The starting design is a 126-residue nanobody set against the lichenan-specific phosphotransferase enzyme IIB component from Eubacteriales. Nobody has measured binding here: every structure and outcome is a computed prediction.

Target sequence: MYNIVLCCVSAVSSSVMVTKIKEACTRDNIKALVWSIGEAGLDLAWSEADVIMLTPQVRHLESKLKERQDRRIPVAVISDKDFAAMDGDAVLKQAIQLIEESKK

Starting nanobody: QVQLVESGGGLVQAGDSLRLSCAASGRTSSDDITGWFRQALGKEREFVAVIIPRIGLKYYTDSVKGRFTISRDNAKNTVYLQMNSLKPEDTAVYYCARPEWPYLGRIRDPENYDYWGQGTQVTVSS

The two are predicted to dock like this:
Amino acid sequence: MYNIVLCCVSAVSSSVMVTKIKEACTRDNIKALVWSIGEAGLDLAWSEADVIMLTPQVRHLESKLKERQDRRIPVAVISDKDFAAMDGDAVLKQAIQLIEESKK
Amino acid sequence: QVQLVESGGGLVQAGDSLRLSCAASGRTSSDDITGWFRQALGKEREFVAVIIPRIGLKYYTDSVKGRFTISRDNAKNTVYLQMNSLKPEDTAVYYCARPEWPYLGRIRDPENYDYWGQGTQVTVSS
């Protein structure tokens, strides 16, 4: 099961993207947990997530999160194009690729 | 019910190319996930490539990246593995596989695939 965490300014601002990613998982019969947090929730999410996907609004967090030492998980920024389009398929593809590359 | 049949294996020289086919029959969809695995003599079955058509994902194990290409022909319910620049270490029985609905955990793990073909032998001589 893939544990995919979106990080945004708030859960409300990312709720459509979470829904789109969940719909993509259902269409492809992919077992995933997809959930969102704000920046304040990152410490709690870190122990559970297989990947952290940052929305463009919080891209400034990327370098800081990639340098954490306590548990290394992939972190990436959703492109402006994919976020503007609410492209759940593109974000799911990116998330799976990141998770699989990190856990080889 | 799904039946998978691999074809296109054979004996080739290092540097040669082969195209493997995975023909599916039964209840199939153009969006079906299909993986390729291989098993060399005395070794465990290992992941080679996967296609997830709906999201456009094609993912390869590192040792074949840039040499192998997975693709799909919607009209024929067939998934292909184009294998270029073959090396002796590519020698193996190649299997295609598909997961059962409602399911796919990790794409690299053969235990997450429920339908398997019989396999086709690929032998690459130096």

Numbering runs sequentially along each chain, without an antibody scheme. The binder's CDR2 loop lays I55 and L57 along a target helix, from D89 to Q97, while its R54 forms a salt bridge with target D28. CDR3 makes backbone hydrogen bonds with the target loop at N29 and K31, and also reaches target Y2 and E100.

## Round 1: position 59

Swapped into the starting design, Y to H at position 59 leaves predicted binding about the same. Tyrosine packs against target E100 and hydrogen-bonds to E101. Histidine rests against both without that bond, which therefore seems dispensable. The starting design remains the running best.

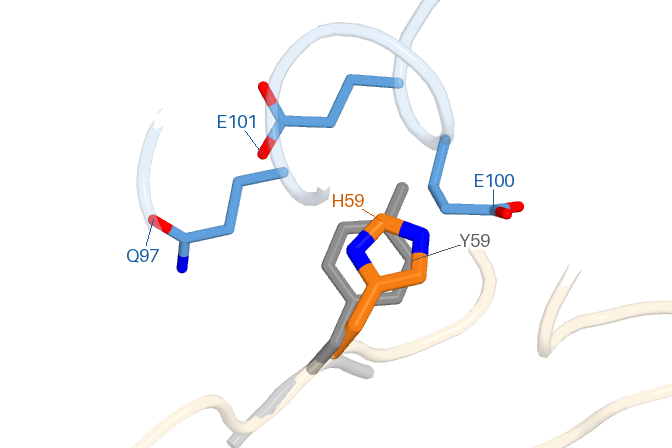
Y to H at position 59, with the old side chain gray, the new one orange, and target Q97, E100 and E101 blue. Dashes in these pictures mark polar contacts in a single prediction; a bond that most other predictions lack is treated as absent in the text.

## Round 2: positions 56, 58, 104, 108

The binder bearing G to S at position 56, K to G at 58, L to D at 104 and R to D at 108 is predicted to fall far below the running best. No reliable pose emerges. R108 lies against target E100, so aspartate there may be repelled, though no mutation is isolated.

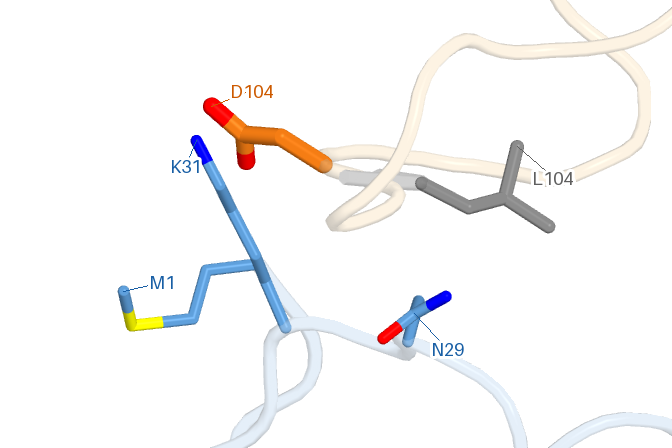
L to D at position 104, overlaid on the earlier pose near target M1, N29 and K31.

## Round 3: position 106

Given R to Y at position 106, the binder is expected to bind better. Arginine holds its positive charge close to target K103. Tyrosine keeps the packing against target Y2 and K103, adds I99 and hydrogen-bonds to D50, so relieved repulsion and a fuller fit probably both help. The mutation carries forward.

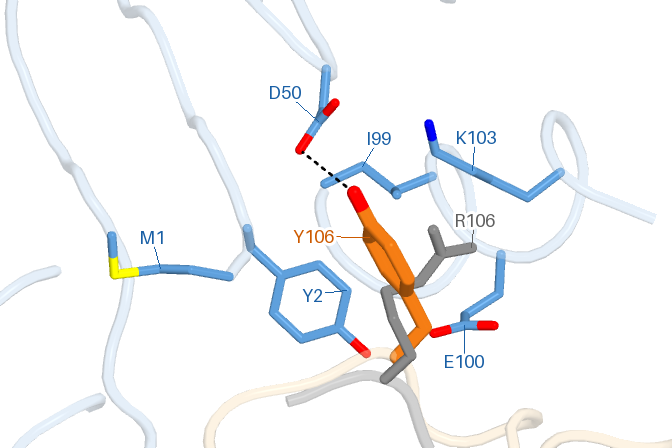
R to Y at position 106, among target Y2, D50, I99 and K103.

## Round 4: position 55

Swapped into the running best, I to M at position 55 severely impairs predicted binding. Isoleucine nestles against target D89, L92 and K93, whereas the variant cannot be placed with confidence. Methionine is also hydrophobic, so its longer, unbranched shape may be the trouble.

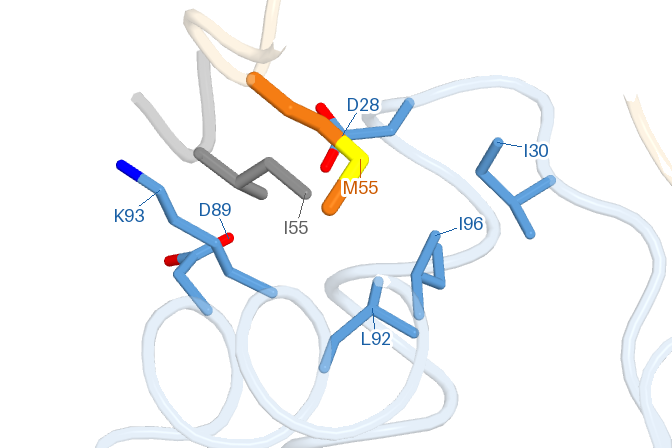
I to M at position 55, beside target D89, L92 and K93.

## Round 5: position 103

The binder bearing Y to F at position 103 far outperforms the running best in the predictions, and replaces it. Backbone hydrogen bonds to target N29 and K31 persist, and the ring now meets I30. Shedding the hydroxyl plausibly suits that hydrophobic neighbor.

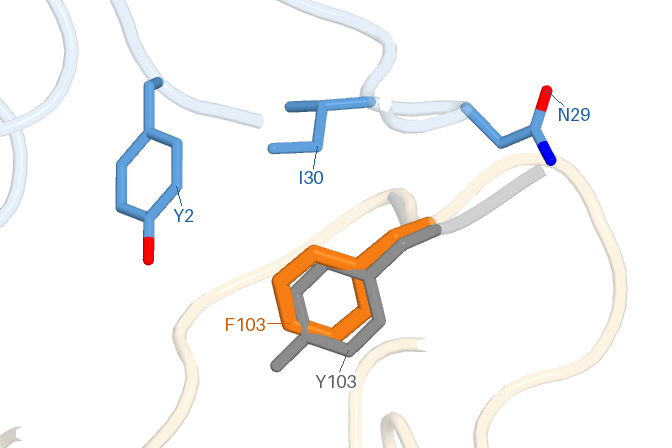
Y to F at position 103, with target Y2, N29 and I30.

## Round 6: positions 103, 104

Given F to E at position 103 and L to F at 104, the binder is expected to bind worse. Glutamate gains a salt bridge to target K31, and the backbone bonds to N29 and K31 shift to binder position 104. However, binder residues 103 and 33 both lose target I30, packing that may be worth more than the new charge pair.

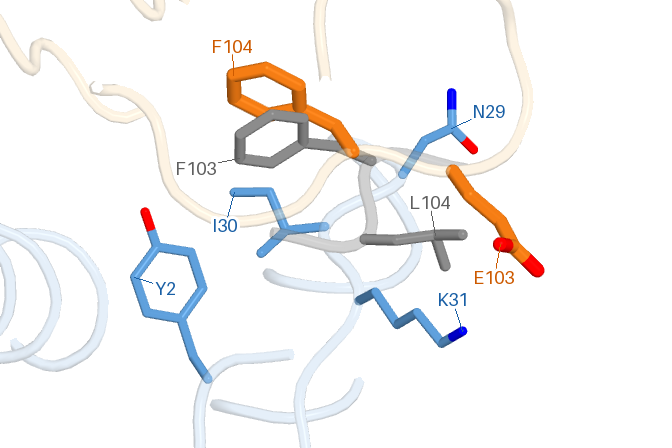
F to E at position 103 and L to F at 104, along target N29, I30 and K31.

## Round 7: positions 55, 56, 102, 108

Together, I to P at position 55, G to F at 56, P to R at 102 and R to K at 108 sharply weaken modelled binding, leaving no trustworthy pose. The first two could distort the turn where binder G56 hydrogen-bonds to target K93, but the effects cannot be separated.

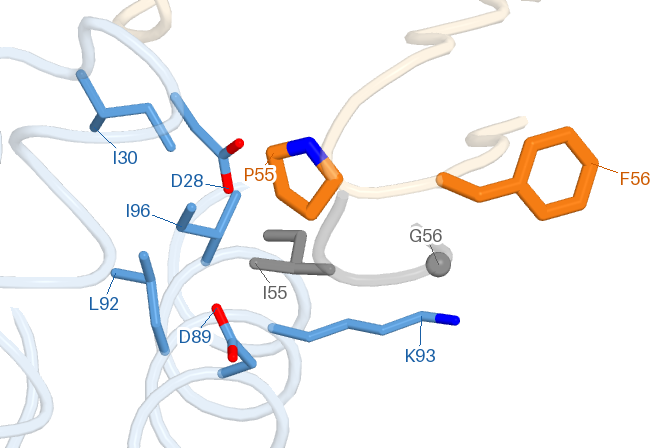
I to P at position 55 and G to F at 56, near target D89, L92 and K93.

## Round 8: positions 54, 55, 106, 107

The binder bearing R to G at position 54, I to F at 55, Y to K at 106 and I to F at 107 is predicted to trail the running best badly. Its placement is uncertain. Possible costs include removing the side chain that meets target R27 and D28, and returning positive charge beside target K103.

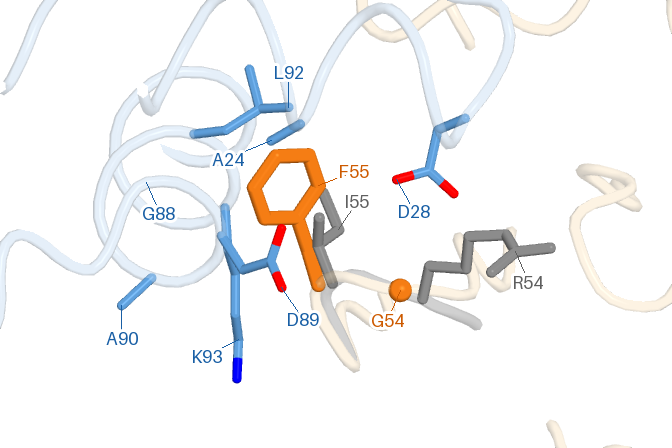
R to G at position 54 and I to F at 55, overlaid on the earlier pose near target D28, D89 and L92.

## Round 9: positions 106, 107

Given Y to R at position 106 and I to L at 107, the binder is expected to bind worse. Residue 106 loses target Y2, D50 and K103, and the backbone at 107 gives up its bond to Y2. This fits round 3's preference for tyrosine, although leucine may contribute.

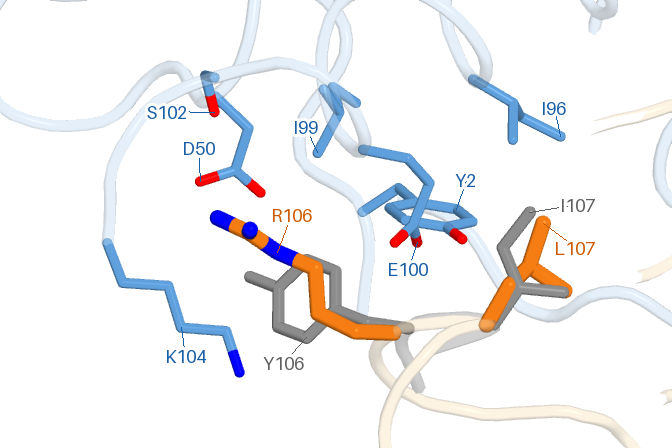
Y to R at position 106 and I to L at 107, with target Y2, D50, I99 and E100.

## Round 10: positions 32, 58, 101, 104

Swapped into the running best, D to N at position 32, K to R at 58, W to R at 101 and L to A at 104 boost predicted binding. All four carry forward. Alanine keeps leucine's contacts with target M1 and K31, while residue 101 loses its hydrogen bond to target N29, which binder P102 now touches. Residues 32 and 58 remain peripheral. These contacts do not clearly explain the gain.

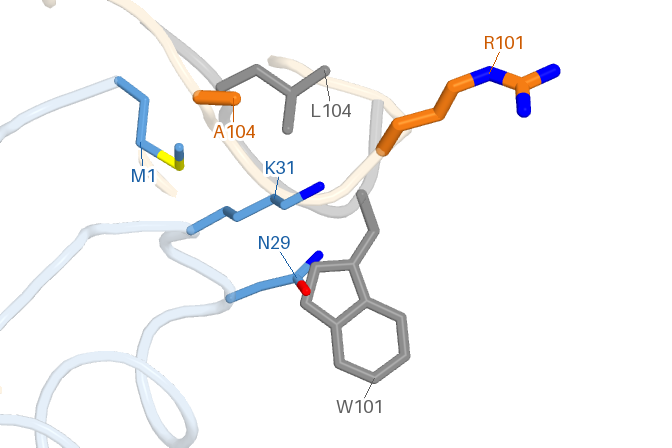
W to R at position 101 and L to A at 104, near target M1, N29 and K31.

## Round 11: positions 55, 101

The binder bearing I to L at position 55 and R to G at 101 is predicted to perform like the running best, which stays. Leucine retains target D89, L92 and K93 and adds D28, while glycine's backbone bonds to target N29. Another branched hydrophobic residue apparently fits at 55.

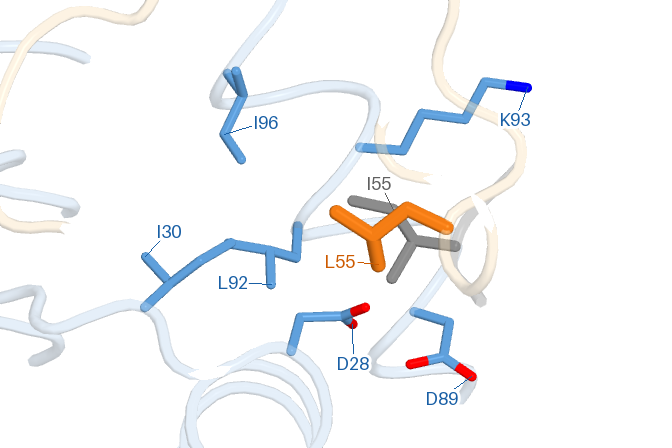
I to L at position 55, among target D28, D89, L92 and K93.

## Round 12: positions 107, 114

Given I to F at position 107 and D to A at 114, the binder is expected to bind better, and both mutations are kept. Phenylalanine preserves the backbone bonds to target Y2 and E100 and extends to I96. Since residue 114 makes no lasting target contact, this hydrophobic packing is the likelier cause, though it is not isolated.

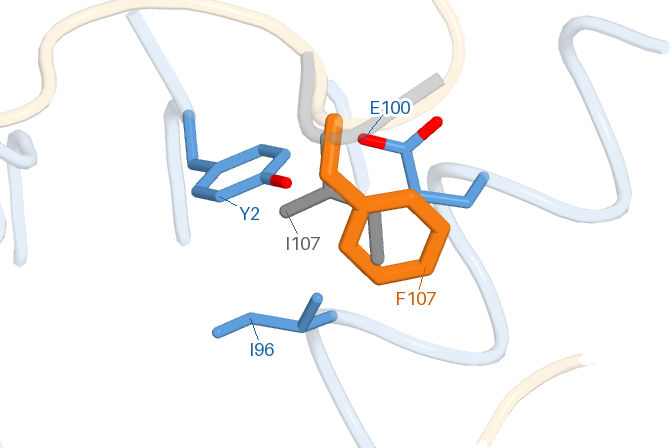
I to F at position 107, beside target Y2, I96 and E100.

## Round 13: position 52

Swapped into the running best, I to V at position 52 impairs predicted binding. Isoleucine only grazes target D28, I30 and I96. Valine settles against D28, but CDR3 loses hydrogen bonds to target M1, Y2 and D50, suggesting that the smaller side chain shifts how the binder sits.

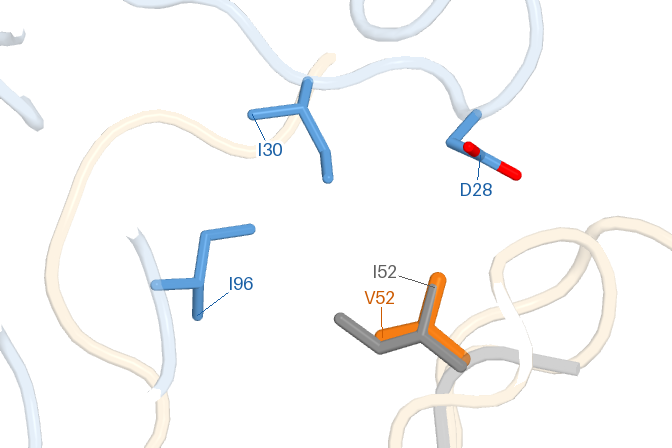
I to V at position 52, with target D28, I30 and I96.

## Round 14: positions 103, 107

The binder bearing F to E at position 103 and F to N at 107 greatly underperforms the running best in the predictions, with no dependable pose. The rings cover target Y2 and I96, largely nonpolar surfaces that these polar replacements probably suit poorly.

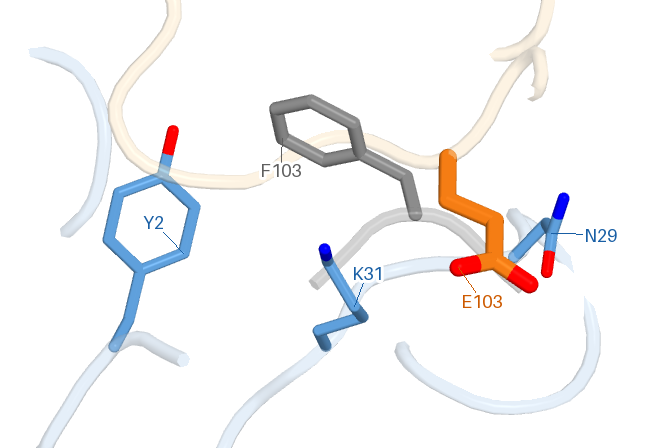
F to E at position 103, near target Y2, N29 and K31.

## Round 15: position 59

Given Y to F at position 59, the binder is expected to bind worse. The ring leans on target Q97, E100 and E101 but loses the hydrogen bond to E101. Histidine also lacks that bond in round 1 and is tolerated, so polarity may matter more than the particular bond.

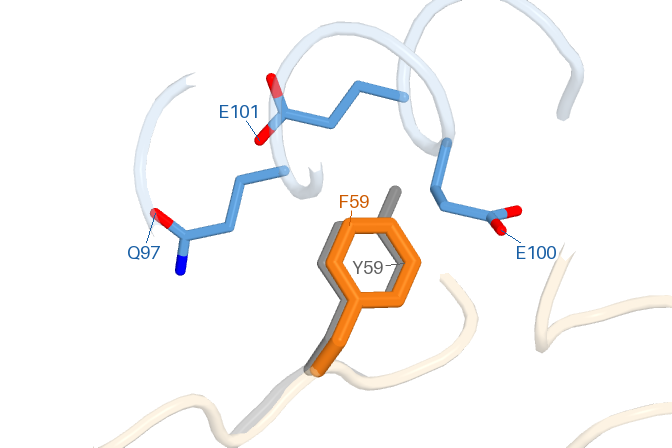
Y to F at position 59, facing target Q97, E100 and E101.

## Round 16: positions 52, 55, 106, 107

Together, I to F at position 52, I to R at 55, Y to N at 106 and F to H at 107 greatly impair computed binding. No convincing pose results. Three residues that cover target L92, I96 and I99 become more polar, a plausible but unproven cause.

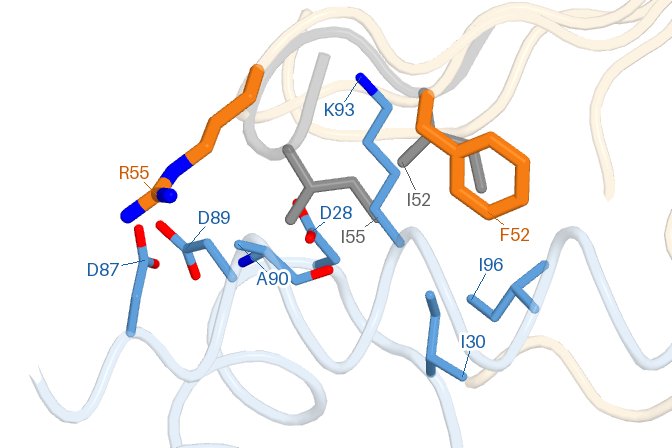
I to F at position 52 and I to R at 55, overlaid on the earlier pose near target D28, I30, D89 and K93.

## Round 17: positions 32, 55, 56, 106

The binder bearing N to K at position 32, I to R at 55, G to E at 56 and Y to V at 106 is predicted to fall far short of the running best. Its pose is too uncertain to interpret. Placing charges near target L92 and removing the ring beside target Y2 could both hurt.

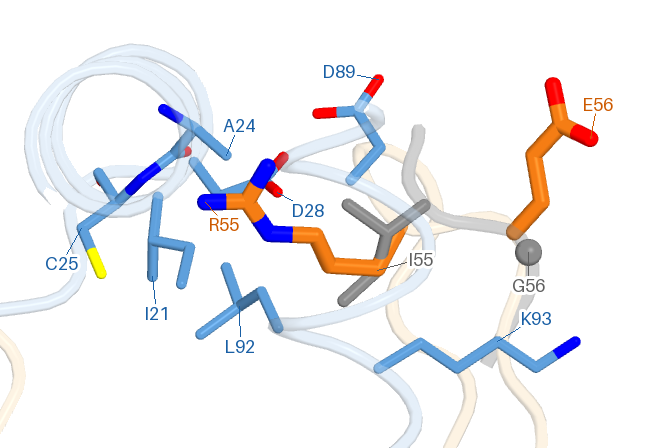
I to R at position 55 and G to E at 56, near target D28, D89, L92 and K93.

## The final design

The overall best comes from round 12 and is predicted to bind far better than the start, with a confidently modelled interface. Its new residues are N32, R58, R101, F103, A104, Y106, F107 and A114.

Final sequence: QVQLVESGGGLVQAGDSLRLSCAASGRTSSDNITGWFRQALGKEREFVAVIIPRIGLRYYTDSVKGRFTISRDNAKNTVYLQMNSLKPEDTAVYYCARPERPFAGYFRDPENYAYWGQGTQVTVSS

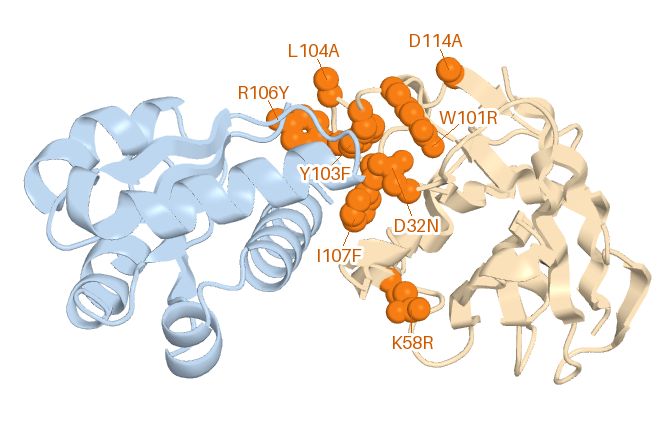
The final complex, with the target pale blue, the binder pale orange and the mutated side chains as orange spheres.

## What this target wants

In the binder's CDR3, the predictions favor aromatic side chains: phenylalanine at 103 near target Y2 and I30, tyrosine at 106 against target Y2, I99 and K103, and probably phenylalanine at 107 over target I96. Position 104 hydrogen-bonds through its backbone, and alanine suffices there.

In CDR2, they favor isoleucine at 52, isoleucine or leucine at 55 against target L92, and a polar ring at 59 beside target E100 and E101. Glycine at 56 seems worth keeping, although it is never changed alone.

The predictions argue against methionine at 55, valine at 52, phenylalanine at 59 and positive charge at 106. With less certainty, they also discourage trading the rings at 103 and 107 for charged or polar side chains, even where a salt bridge is on offer.